Antibody recognition of a bacterial aminoacyl transferase

The target is leucyl/phenylalanyl-tRNA--protein transferase (aat) from Deinococcus radiodurans. Its binding site combines strands, helices and loops, with hydrophobic side chains lying among charged and polar ones.

Target sequence: MLAHMPAARTFLQHPDPLTREIAEGYAGGSFLMDNGDGLRWYGVPGRALVPLTEDAGLHVARRMRRELKHFRPSVDLAFDEVIAGCRGHLPGSPERDGEWISDELVEIYQHLHTTGLAHSFEVWQGDELAGGVLGLALGGAFIAESKFHRLTNGSKAALIHLAEHLDRQGFALLDAQIQNPHLATLGVYEVTDKEYRRLLRRALALDVEL

Starting antibody Fv: VH: QVQLQESGPGLVKPSQTLSLTCSFSGFSLSTEGVGVGWIRQPSGKGLEWLAKIWSDDTKSYNPSLKSRLTISKDTSKNQVSLKITSVTAADTAVYFCARDLEADMHGWPDFDYWGQGTLVTVSS VL: DIQMTQSTSSLSASVGDRVTITCRASQGISNVLSWYQQKPGKAVKLLIYHASKLQSGVPSRFSGSGSGTDYTLTISSLQQEDFATYFCQQYYKMPYTFGQGTKLEIK

Numbering is sequential along each chain. Antibody residues are marked heavy or light, and unmarked residues belong to the target. All structures and binding effects come from computational prediction, so they are plausible estimates and not measurements. Each mutant is made from, and compared with, the baseline, meaning the best design so far.

1. Heavy M105L + light K53H is predicted to weaken binding. In the baseline, heavy M105 of CDR-H3 lies against strand residues A144, E145, S146, K147 and A176, while light K53 of CDR-L2 hydrogen-bonds to N35. The mutant cannot be placed reliably on the target. Branched leucine may fit the strands poorly, or histidine may fall short of N35, but the two effects cannot be separated.

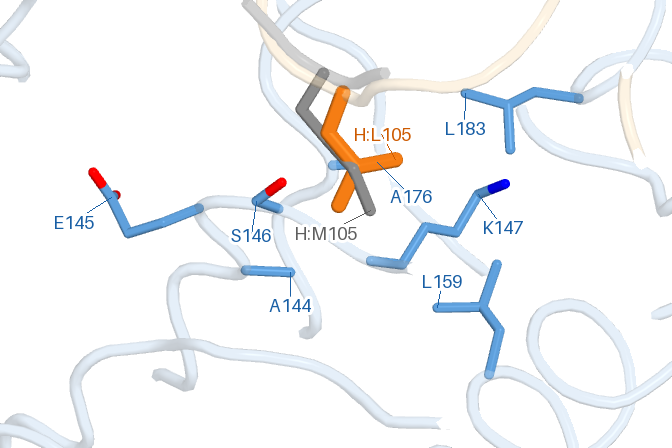
Heavy M105L, with the old side chain in gray, the new one in orange and target residues, including A144 to K147 and A176, in blue. Only one of the repeated predictions is pictured each time, with dashes for its possible hydrogen bonds; the description keeps to bonds found in a majority of the models.

2. Heavy M105Y is also expected to hurt. No dependable binding geometry emerges to replace the methionine's packing against the strands. Tyrosine adds both a ring and a hydroxyl, and this mutant alone does not show which is unwelcome. The starting design remains the baseline.

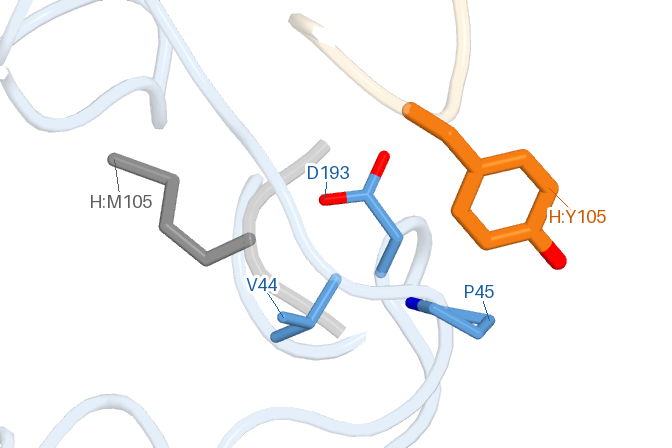
Heavy M105Y with V44, P45 and D193, the old binder overlaid on the new pose.

3. Heavy M105F + light H50R is predicted to strengthen binding and becomes the baseline. Heavy F105 keeps the methionine's contacts, reaches helix residues L159 and L183, and forms a backbone-to-backbone hydrogen bond with I178. A ring therefore fits this pocket, which suggests that tyrosine's difficulty is its hydroxyl. In CDR-L2, light H50 only grazes I178, whereas arginine rests against N35 and W100. Either change may supply the gain, which comes despite lost hydrogen bonds from heavy E102 to S155 and from light Y92 to E190.

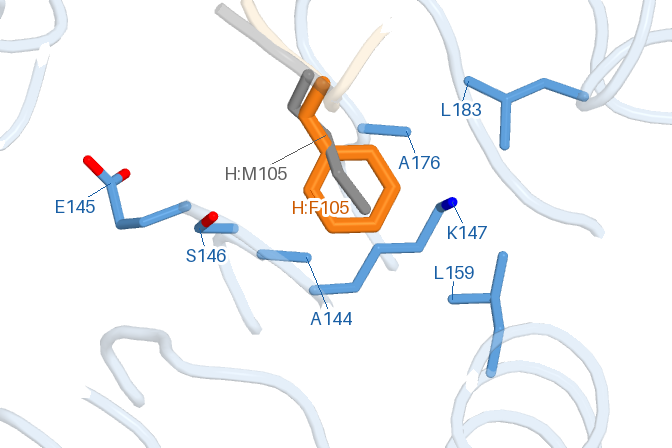
Heavy M105F with A144 to K147, L159, A176 and L183.

4. For heavy E32Q + light M94D, the predicted effect is probably negative, and the baseline stands. Heavy E32 of CDR-H1 hydrogen-bonds to the backbone of N153 and G154 at the start of a helix, where exposed amides generally welcome a negative charge. Glutamine bonds instead to D97 and the G85 backbone as the antibody shifts, and heavy D56 loses its salt bridge to K156. Light D94 in CDR-L3 makes fuller contact with P181 than methionine does. Loss of the helix anchor may outweigh that contact.

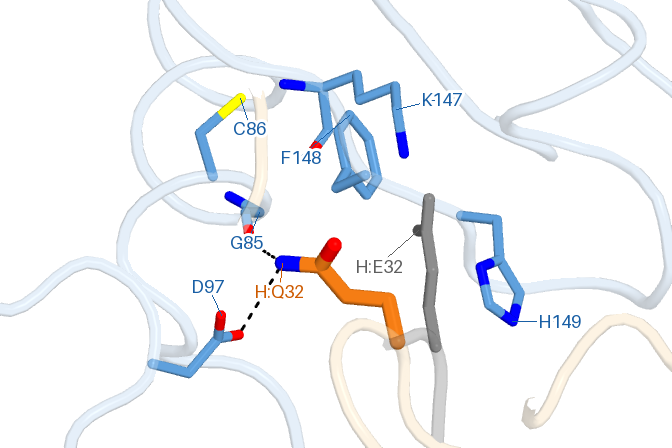
Heavy E32Q with G85, D97, F148 and H149, the old binder overlaid on the new pose.

5. Heavy D104R is predicted to be strongly deleterious. The baseline aspartate in CDR-H3 hydrogen-bonds to W100, S146 and the K147 backbone, while the mutant has no trustworthy placement. A long, positive hydrogen-bond donor presumably cannot stand in for a compact acceptor here.

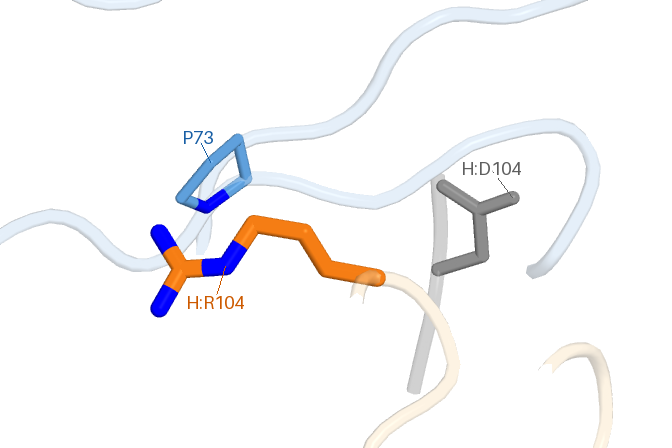
Heavy D104R with P73, the old binder overlaid on the new pose.

6. Light R50Y + light Y96M is expected to be a weaker binder and is set aside. Light Y50 touches I178 in place of the arginine's partners, N35 and W100, and light Y92 loses its own contact with I178. In CDR-L3, light M96 meets P181 just as tyrosine does. The lost arginine contacts offer one explanation, although removing the ring beside P181 may also matter.

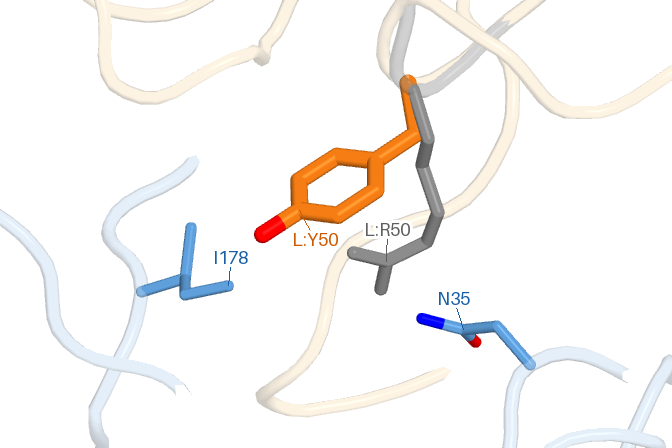
Light R50Y with N35 and I178, the old binder overlaid on the new pose.

7. Heavy E32Y is predicted to weaken binding greatly. The glutamate lies against H149 and N153 and bonds to the backbone at the helix start, but with tyrosine the whole arrangement becomes uncertain. As with glutamine, losing the charge may be costly, and the bulky ring could add crowding.

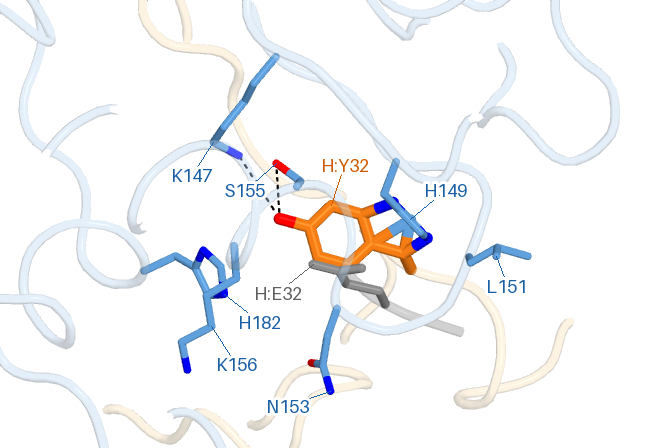
Heavy E32Y with H149, N153, S155 and K156.

8. Heavy H106R + light M94W is predicted to be beneficial, and both changes are carried forward. Heavy H106 of CDR-H3 contacts M33, W100 and Q177. Arginine retains these and adds packing against F31, a hydrogen bond to the L32 backbone and a salt bridge to E145. Its long stem and charged tip appear to suit a hydrophobic recess with polar partners. Light W94 also sits more fully against P181 than methionine does, so the credit may be shared.

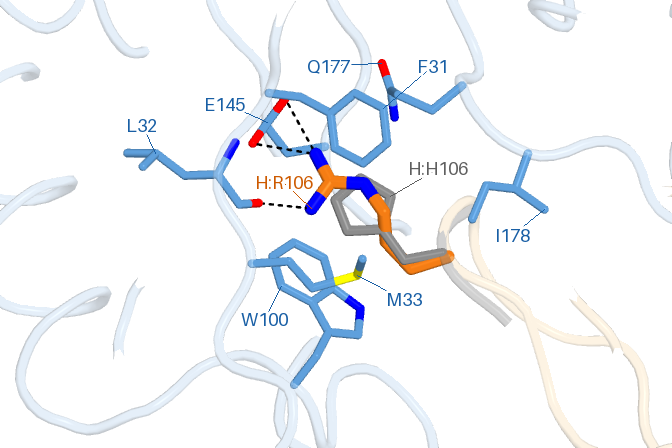
Heavy H106R with F31, L32, M33, W100, E145 and Q177.

9. Heavy F105Y + heavy R106H has a strongly negative predicted effect, and no reliable complex is obtained. Returning to histidine presumably gives up the bonds to E145 and L32, while tyrosine would bring a hydroxyl into the pocket lined by L159 and L183. This reading agrees with mutants 2 and 8, but does not apportion the loss.

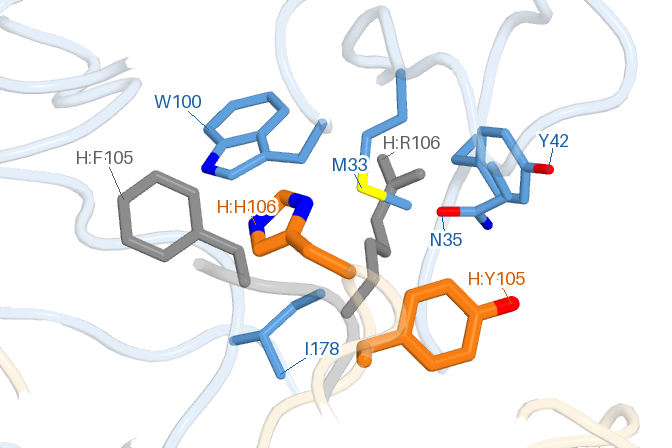
Heavy F105Y + heavy R106H with M33, N35, Y42, W100 and I178, the old binder overlaid on the new pose.

10. Heavy E32D + light V32M is predicted to be neutral, and neither change is kept. The shorter acid holds on to H149 and the N153 backbone and gains T152, but gives up the glutamate's bonds to the G154 and K156 backbone. In CDR-L1, light M32 settles against M33, which valine only brushes. Keeping the charge may be enough, or small gains and losses may cancel.

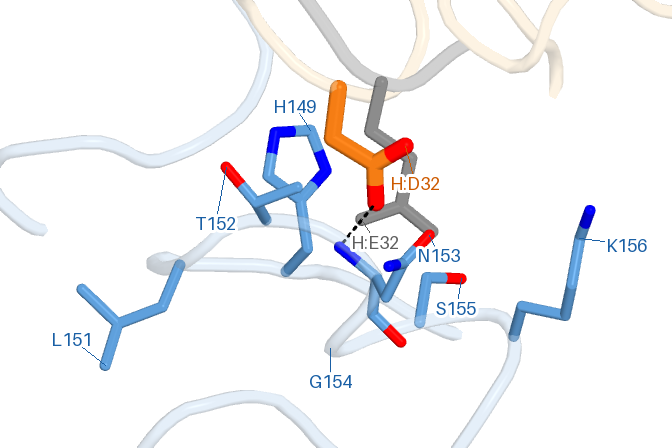
Heavy E32D with H149 and L151 to K156.

11. Heavy F105I + light V32M is expected to be a much weaker binder. Its contacts are too uncertain to describe. Because light V32M also appears in the neutral mutant 10, suspicion falls on isoleucine, although it is not tested alone. A short, beta-branched side chain may be unable to span the pocket from the strands to L159 and L183.

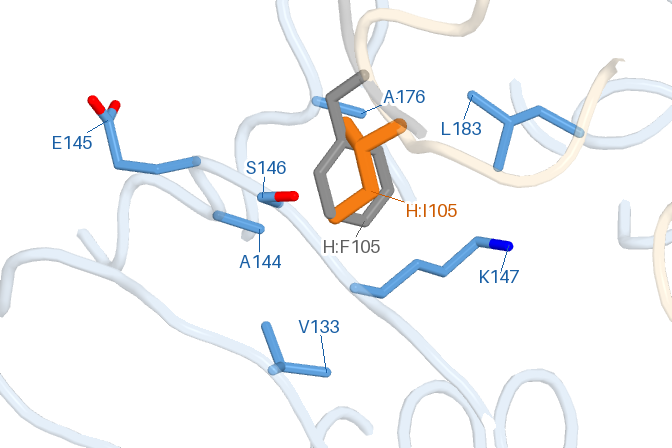
Heavy F105I with V133, A144 to K147, A176 and L183.

12. Heavy R99N + heavy A103D, both in CDR-H3, is expected to help and becomes the baseline. Heavy A103 scarcely reaches K147 and N180, whereas aspartate forms a salt bridge and a backbone hydrogen bond with K147 and also bonds to H182. It takes over both partners from heavy E102. Heavy N99 gives up the arginine's salt bridge to E95 and has no lasting target contact. A better-placed acid plausibly explains the gain, but an indirect benefit from asparagine is also possible.

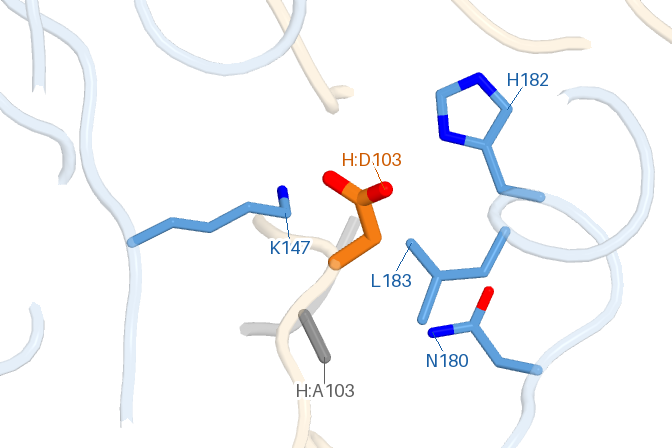
Heavy A103D with K147, N180, H182 and L183.

13. Heavy R106M + light S52Q is predicted to weaken binding sharply. Methionine preserves packing against F31, M33 and Q177, but loses W100 and the polar bonds to L32, E145 and Q177. In CDR-L2, light Q52 trades serine's hydrogen bond to N35 for one to D37. The salt bridge from heavy D103 to K147 also disappears. Hydrophobic contact alone seems a poor substitute for arginine, though the light change may contribute.

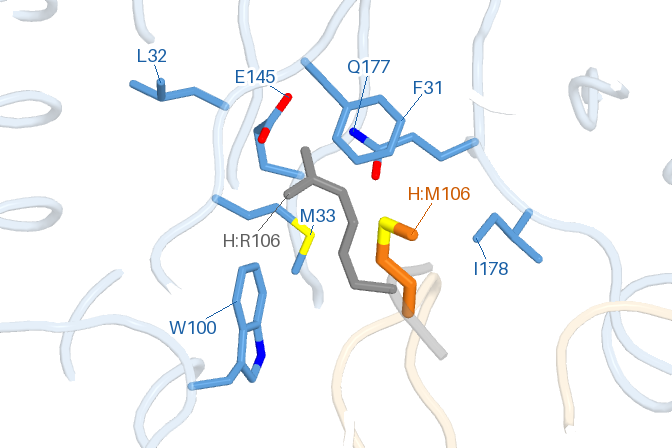
Heavy R106M with F31, L32, M33, W100, E145 and Q177.

14. Heavy K52Y is expected to hurt considerably. Neither side chain at this CDR-H2 position makes steady contact with the target, so direct contacts do not explain the result. Backbone hydrogen bonds from heavy D103 to K147 and from heavy D104 to N180 are lost, hinting at an indirect effect on CDR-H3.

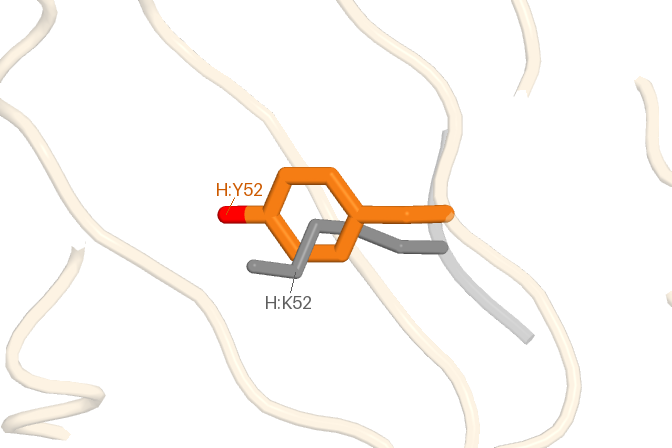
Heavy K52Y, with no target residue near enough to be drawn.

Mutant 12 is the best of the series and is expected to be a much stronger binder than the starting design, with a confidently modelled interface. It carries heavy R99N + heavy A103D + heavy M105F + heavy H106R + light H50R + light M94W.

Final antibody Fv: VH: QVQLQESGPGLVKPSQTLSLTCSFSGFSLSTEGVGVGWIRQPSGKGLEWLAKIWSDDTKSYNPSLKSRLTISKDTSKNQVSLKITSVTAADTAVYFCANDLEDDFRGWPDFDYWGQGTLVTVSS VL: DIQMTQSTSSLSASVGDRVTITCRASQGISNVLSWYQQKPGKAVKLLIYRASKLQSGVPSRFSGSGSGTDYTLTISSLQQEDFATYFCQQYYKWPYTFGQGTKLEIK

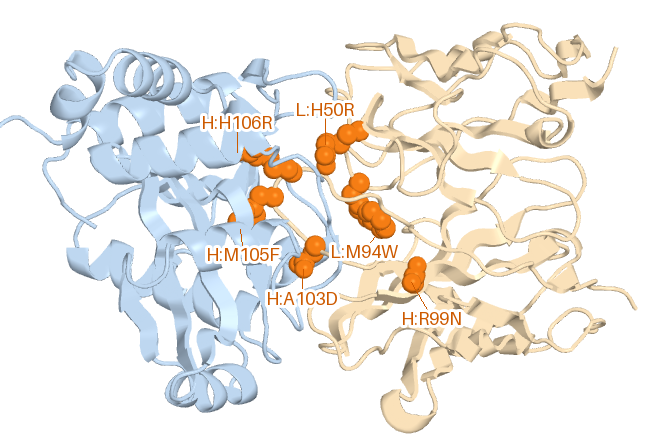
The final complex, with the target in pale blue, the antibody in pale orange and side chains that differ from the start as orange spheres.

The predictions favor an interface centered on CDR-H3, with phenylalanine at heavy 105 between the strands and L159 and L183, and arginine at heavy 106 reaching E145. They favor acids at heavy 103 beside K147 and H182, at heavy 104, which pairs with R96 in the final complex, and at heavy 32 against the helix start. Around this core, they support arginine at light 50 by N35 and W100, and aromatic residues at light 94 and light 96 against P181, although these preferences, like those at heavy 103 and heavy 106, rest on paired changes. They disfavor tyrosine or branched aliphatic residues at heavy 105, loss of the arginine at heavy 106, removal or reversal of the charges at heavy 32 and heavy 104, and tyrosine in place of heavy K52.